Edits to a nanobody designed against a Luteimonas DUF2188 protein

The target was a DUF2188 domain-containing protein from Luteimonas: MVRELIEVEASGDGWLVRGEGAALSCATKLQAIEQAHTLASRRYVETGRPTAVRVPVVGGMAVIVGACG

The starting nanobody, numbered sequentially rather than by an antibody scheme, was: QVQLVESGGGSVQAGGSLRLSCAASGSTKYLVKLGWFRQAPGKEREGVAALNRIFGSTYYANSVKGRFTVSLDNAKNTVYLQMNSLKPEDTALYYCAASERFSFGALEPERYDYWGQGTQVTVSA

The predicted pose of the binder on its target:
Amino acid sequence: MVRELIEVEASGDGWLVRGEGAALSCATKLQAIEQAHTLASRRYVETGRPTAVRVPVVGGMAVIVGACG
Amino acid sequence: QVQLVESGGGSVQAGGSLRLSCAASGSTKYLVKLGWFRQAPGKEREGVAALNRIFGSTYYANSVKGRFTVSLDNAKNTVYLQMNSLKPEDTALYYCAASERFSFGALEPERYDYWGQGTQVTVSA
Repeated sequence: MVRELIEVEASGDGWLVRGEGAALSCATKLQAIEQAHTLASRRYVETGRPTAVRVPVVGGMAVIVGACG
Repeated sequence: QVQLVESGGGSVQAGGSLRLSCAASGSTKYLVKLGWFRQAPGKEREGVAALNRIFGSTYYANSVKGRFTVSLDNAKNTVYLQMNSLKPEDTALYYCAASERFSFGALEPERYDYWGQGTQVTVSA
């Protein structure tokens, strides 16, 4: 089963939370990670499909830091 | 909107146990965090225990670890606080709180949007 990803990424001097058909700008990485978890939760509740939050780490790789379902 | 109603408070001797309940009603499907807070006279409201309904983690204040357990019955939309080995310093008004937003700092009151009226717990020496 394919897990829907909510992605956090650096964007200009801020951060972007990107999901299925949605994007949200945040001032800090921490705010973006929090908003991504909220969105992942809402998507899981609405659709019943598993979701996860993916966040970049030092070195440019991205890792999953939270999952619903 | 979400309404929270606490019950189960009362008076007990030190060393005793109480179980608090918090029934959530209204538009509860998006609640992510549920927590217990307390306020003793002359003190600031402090976080006691919390859980994340969707991600499954639990959090406890150092002063209650090993003695208190937070749990959730999703079918009843009810969160519980089992309080064992009670001490006089646990005497306080206990509040249930909830939020539809995830945040770090699960025991910080400013992170919660919905609050109950509170239930009194009194522990005699």

All structures and effects on binding described here were predicted by computer, not measured.

The first variant carried R101G in the binder's CDR3, where the arginine only grazed target T38. The edit was predicted to impair binding severely, and the nanobody could no longer be placed reliably on the target. So light a contact hardly explained that. More likely, glycine loosened the loop that presented the neighbouring F102 and F104 to the target.

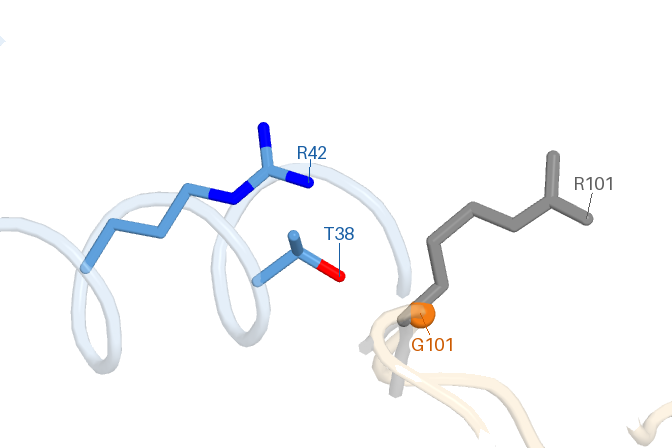
R101G laid onto the earlier design's pose, with the old side chain in gray, the new one in orange and target T38 and R42 in blue. These views use one predicted model apiece and draw its polar contacts as dashes; the text follows the consensus of the predictions, so the two can differ.

F55L changed a CDR2 phenylalanine that lay against target H37, on a helix, and G66, A67 and C68, on a strand. The modelled interface deteriorated sharply from that of the starting design, leaving no dependable binding mode. Leucine is also hydrophobic, but it probably lacked the reach and flat face needed to span helix and strand.

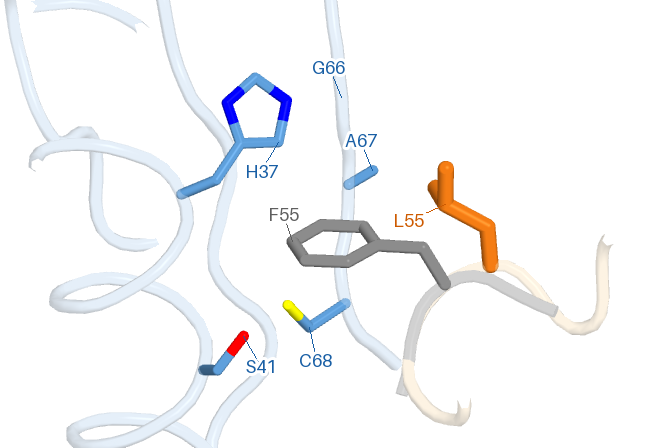
F55L superimposed on the earlier design's pose, with target H37, S41, G66, A67 and C68.

In CDR3, F104L replaced a ring that rested on L30, I33 and E34 of the target helix, while the residue's backbone hydrogen-bonded to E34. This was predicted to be strongly deleterious. The complex was too uncertain for new contacts to be read, but the starting design seemed to depend on the helix surface that the ring covered.

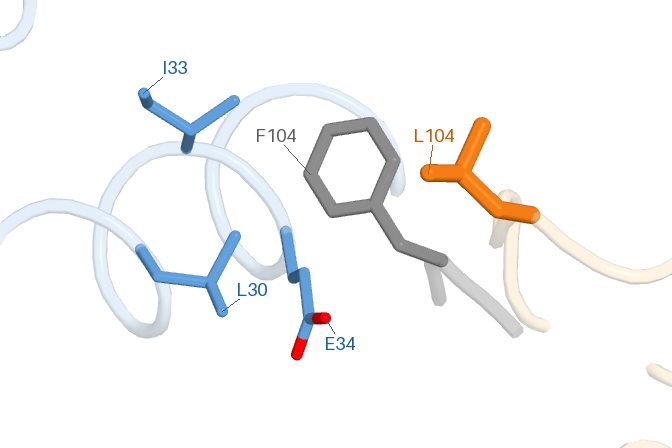
F104L beside target L30, I33 and E34.

Next door, S103K put a lysine in place of a binder serine that brushed target E34. Predicted binding fell far below that of the starting design, and no convincing arrangement emerged. A positive charge near a glutamate looks attractive, but the long side chain may not have fitted between the loop and the helix.

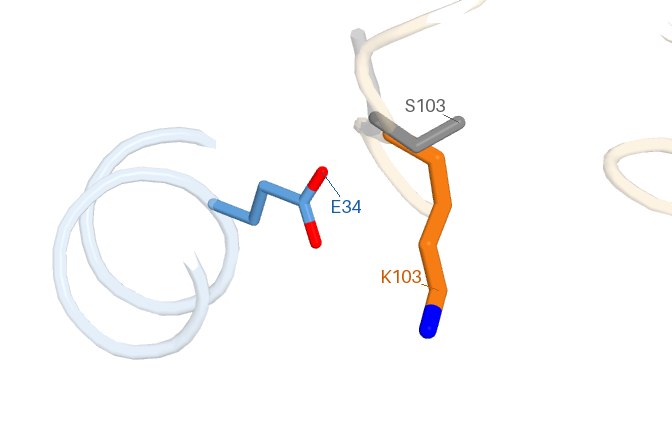
S103K with target E34.

R111T altered the CDR3 arginine that formed a salt bridge with target E34. The modelled interface deteriorated badly, to the point that the binder's position was uncertain. Threonine is short and uncharged, so losing the ion pair was the likely cause.

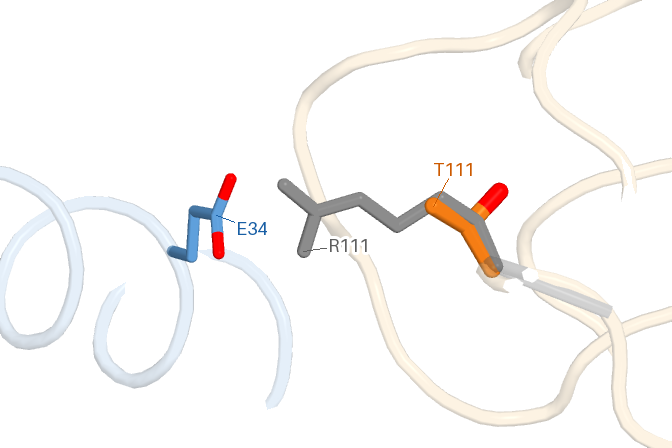
R111T overlaid on the earlier design's pose, near target E34.

F104N put a small amide where the binder's ring met target L30, I33 and E34. It was predicted to impair binding greatly, and gave no trustworthy docked structure. Asparagine was presumably both too short and too polar to partner the target's leucine and isoleucine.

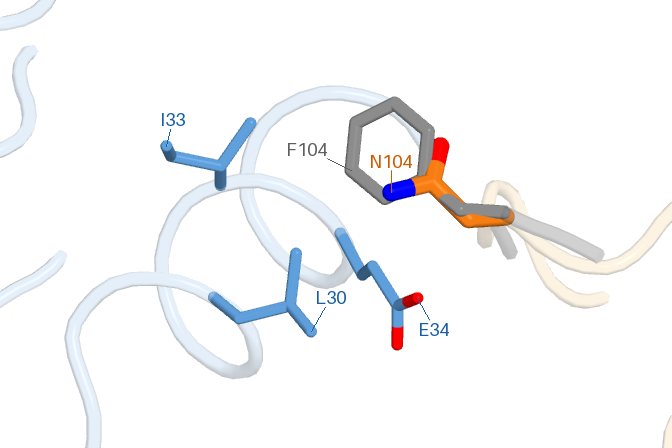
F104N facing target L30, I33 and E34.

K33M changed a CDR1 lysine that had no persistent contact with the target. The edit was predicted to improve binding, and this variant became the best design so far. The methionine made no lasting contact either, so the gain appeared to be indirect. An uncharged, hydrophobic side chain may have settled better among the binder's own loops.

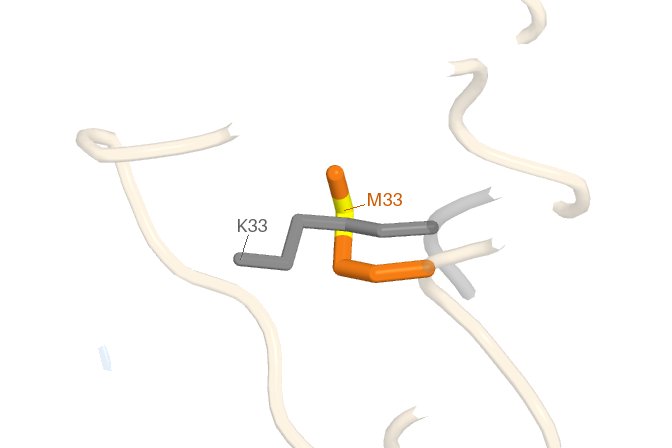
K33M, with no target residue near enough to be drawn.

With M33 carried forward, F104S replaced the binder ring lying on target L30, I33 and E34 with a serine. Against the best design so far, this was predicted to be highly deleterious. Serine kept the backbone hydrogen bond to E34 and added another hydrogen bond to that residue, but the packing was gone. The polar contact apparently could not make up for the lost hydrophobic surface.

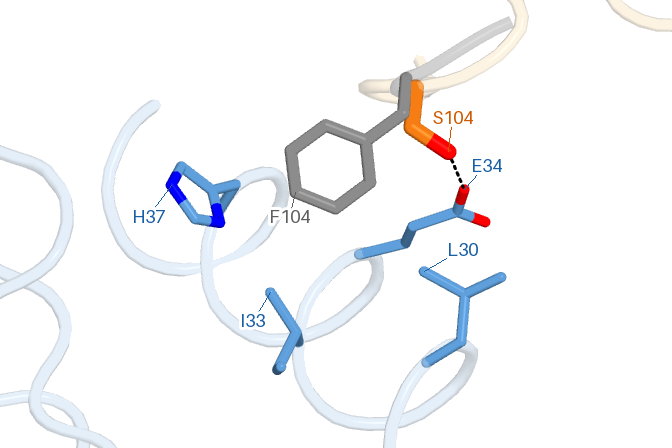
F104S with target L30, I33, E34 and H37.

S57N exchanged a CDR2 serine that did not consistently touch the target. It was predicted to be neutral and was not kept. The asparagine likewise stayed out of the interface, which suggested that either small polar residue could serve there.

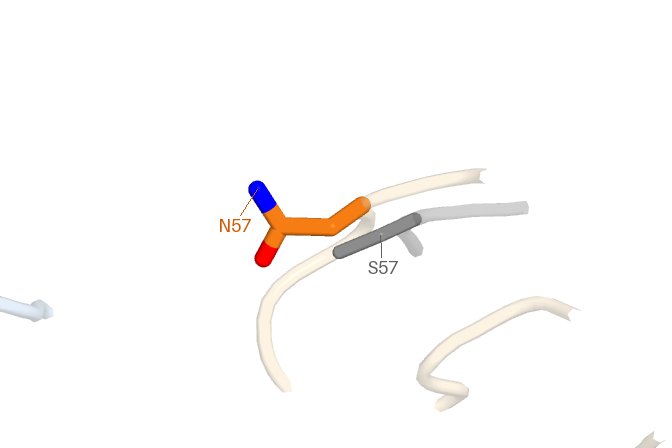
S57N, with no target residue within drawing range.

F104W enlarged the CDR3 ring that sat against target L30, I33 and E34. The modelled interface deteriorated markedly relative to the K33M design. Tryptophan held on to L30 and E34 and kept the backbone hydrogen bond, but no longer lay against I33. Being aromatic was evidently not enough, and the bulkier indole may have seated poorly on this part of the helix.

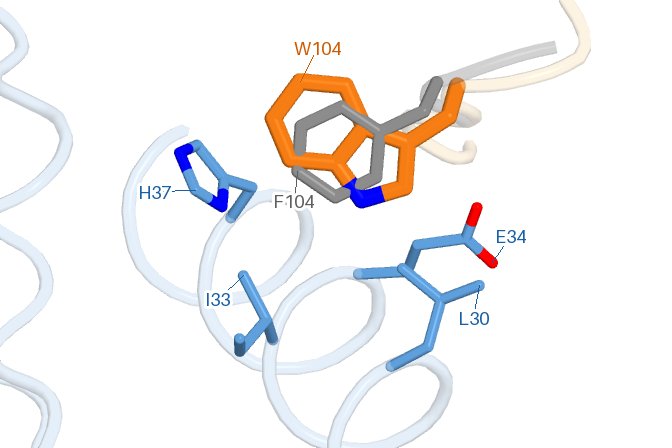
F104W alongside target L30, I33, E34 and H37.

R101F placed a ring at the CDR3 position where arginine made glancing contact with target T38. Predicted binding was essentially unchanged, and the arginine stayed. The phenylalanine only skimmed target T38 and R42. Taken with R101G, this suggested that the charge was dispensable, and that the loop needed a substantial side chain or simply a backbone less flexible than glycine's.

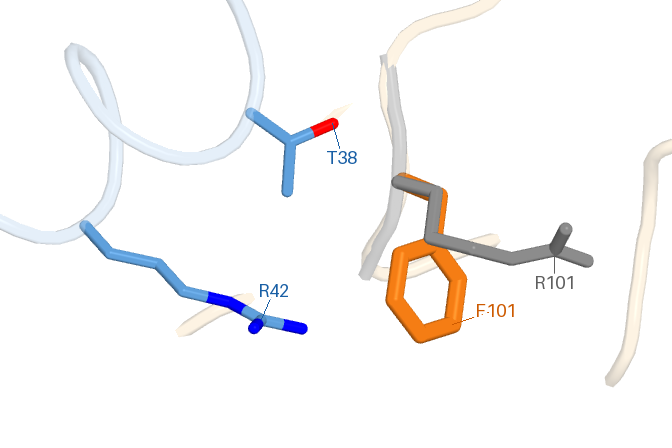
R101F near target T38 and R42.

N52S shortened a CDR2 asparagine that had no stable contact with the target. The edit was predicted to be beneficial, making K33M+N52S the best design so far. Serine did not engage the target itself, but its neighbours changed partners: binder I54 traded target S41 for Y44, and binder F55 picked up S41. The smaller residue probably allowed the hydrophobic tip of CDR2 to sit more favorably on the helix.

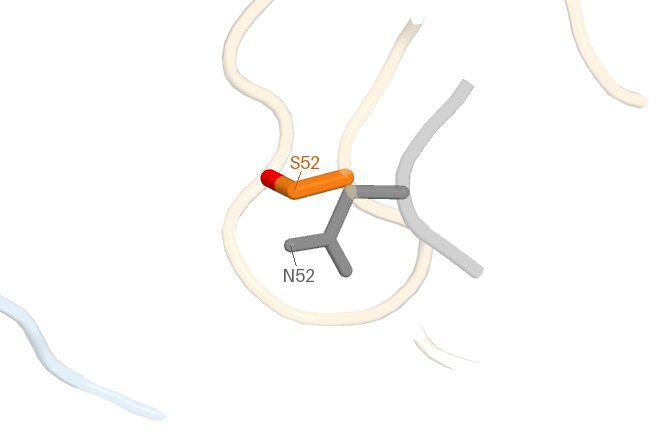
N52S, with no target residue close enough to appear.

In CDR1, Y30L replaced a tyrosine that lay across target R42, V45 and E46 and hydrogen-bonded to E46. The modelled interface deteriorated greatly compared with K33M+N52S. Leucine retained only V45, and the losses spread: binder K29 left target V45, and the salt bridge between binder R111 and target E34 disappeared. Since E34 lies several helical turns away, the tyrosine may have helped to orient the whole nanobody.

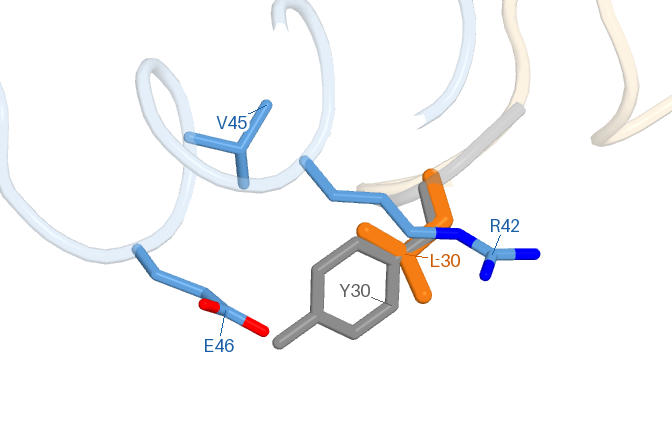
Y30L with target R42, V45 and E46.

I54F changed the CDR2 isoleucine that now touched target Y44 and C68. It was predicted to improve binding substantially, and K33M+N52S+I54F became the best design so far. The phenylalanine kept those partners and also reached target S41 and V45. Its ring probably filled the space between helix and strand more completely than isoleucine had, forming a broad aromatic patch with binder F55.

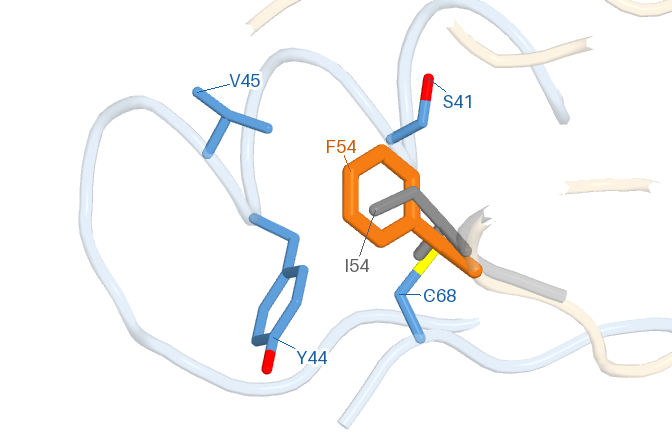
I54F among target S41, Y44, V45 and C68.

K29T shortened a CDR1 lysine that leaned on target V45. The edit was predicted to be neutral and was not carried forward. Threonine made only faint contact with V45, so neither the lysine's packing nor its charge seemed to contribute much in this design.

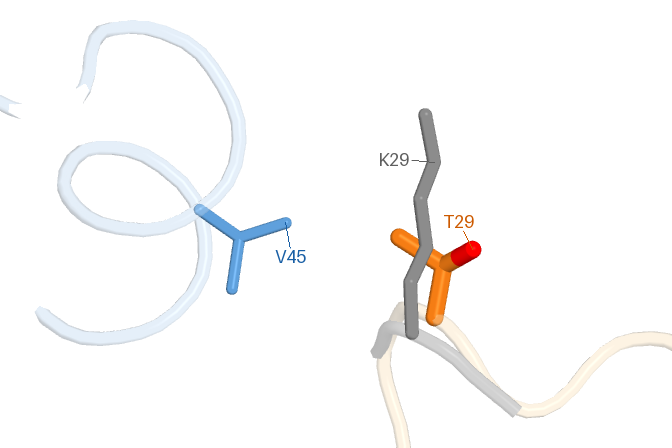
K29T next to target V45.

F104L was then tried on K33M+N52S+I54F, where the binder's ring still covered target L30, I33 and E34. This time predicted binding barely changed, and the phenylalanine was retained. Leucine kept L30, E34 and the backbone hydrogen bond, although it missed I33 and binder S103 lost a hydrogen bond it had been making to target E34. The same edit had been strongly deleterious in the predictions for the starting design. The intervening edits together may have anchored the binder well enough to tolerate less packing here.

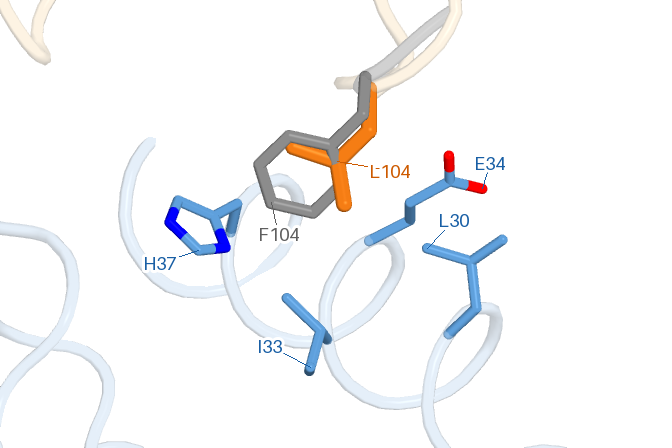
F104L with target L30, I33, E34 and H37.

E100S removed a negative charge from CDR3, at a glutamate that lightly touched target T38 and R42. The modelled interface neither improved nor deteriorated appreciably, and the edit was left out. Serine kept only a marginal contact with T38. Despite the nearby arginine, the glutamate had apparently supplied no important charge pairing.

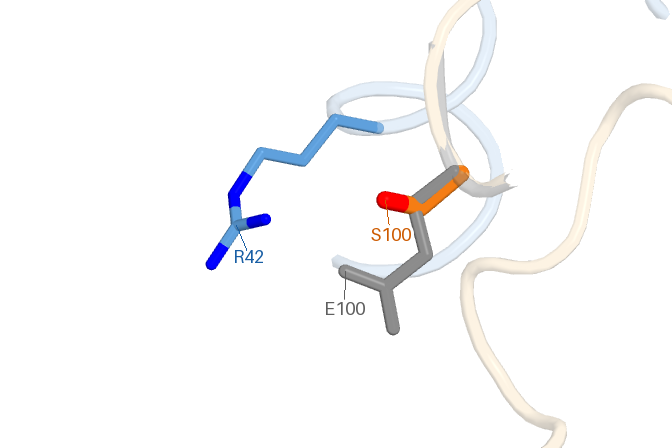
E100S near target R42.

Y30W put an indole in place of the CDR1 tyrosine that covered target R42, V45 and E46 and hydrogen-bonded to E46. It was predicted to be neutral, so the tyrosine remained. Tryptophan preserved the packing without the hydrogen bond. Set beside Y30L, this implied that a broad aromatic face mattered more than the hydroxyl, although leucine had been tried before I54F was in place.

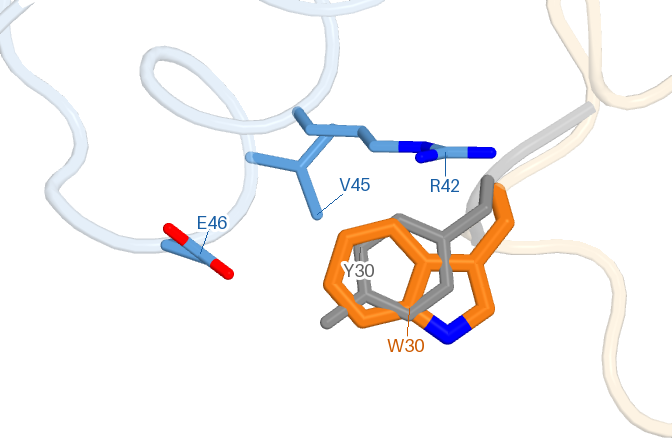
Y30W against target R42, V45 and E46.

F102H altered the CDR3 phenylalanine that rested on target E34 and H37, with its backbone hydrogen-bonded to T38. The edit was predicted to impair binding and was not adopted. Histidine kept H37 and the backbone bond, but lay against T38 instead of E34. Binder F104 gained contact with target H37, while binder F55 lost target S41 and binder S103 lost its hydrogen bond to target E34. The smaller, more polar ring probably shifted the seating of both CDR3 and CDR2.

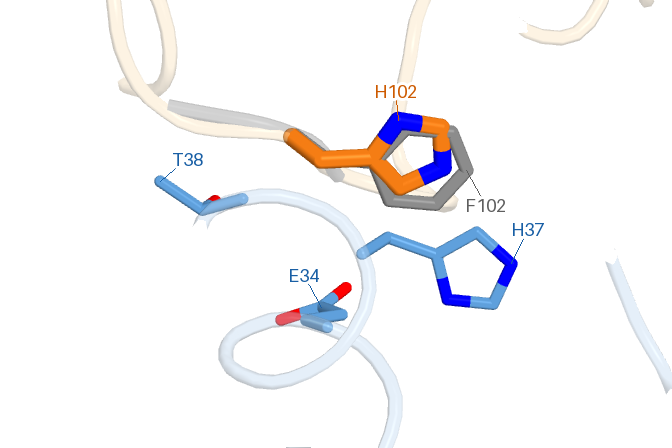
F102H with target E34, H37 and T38.

The best design overall was K33M+N52S+I54F, which had a confidently modelled interface and was predicted to bind far better than the starting nanobody. Its sequence was: QVQLVESGGGSVQAGGSLRLSCAASGSTKYLVMLGWFRQAPGKEREGVAALSRFFGSTYYANSVKGRFTVSLDNAKNTVYLQMNSLKPEDTALYYCAASERFSFGALEPERYDYWGQGTQVTVSA

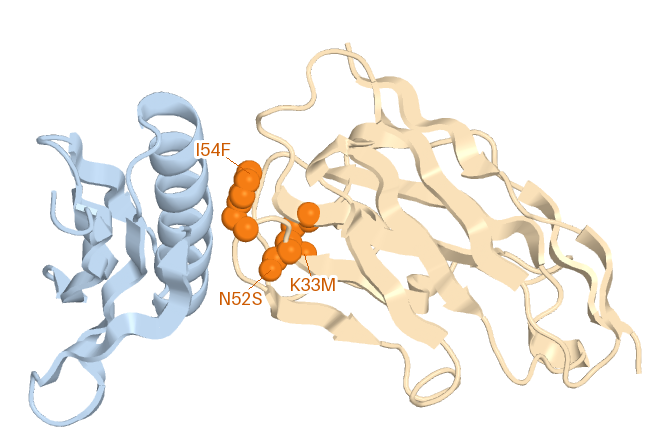
The final complex, with the target in pale blue, the binder in pale orange and the side chains changed by K33M+N52S+I54F as orange spheres.

For this target, the predictions favored aromatic side chains spread along the helix from L30 to E46 and reaching onto the strand at G66 to C68. Phenylalanines at binder positions 54 and 55 bridged helix and strand, and both fared much better than the aliphatic residues compared with them. Binder position 30 called for a large aromatic, tyrosine or tryptophan, over target R42, V45 and E46. In CDR3, phenylalanine was preferred to histidine at 102 and was the safest choice at 104, where leucine was tolerated only in the improved design. Target E34 was the polar focus, accepting a salt bridge from binder R111 and hydrogen bonds from binder S103 and the F104 backbone. Away from direct contact, methionine at binder position 33 and serine at 52 were favored, while positions 29, 57 and 100 tolerated the substitutions tried, as 101 did phenylalanine.

The binder edits that the predictions argued against were glycine at 101, lysine at 103, threonine in place of R111, leucine at 30 or 55, histidine at 102, and either a small polar residue or tryptophan at 104.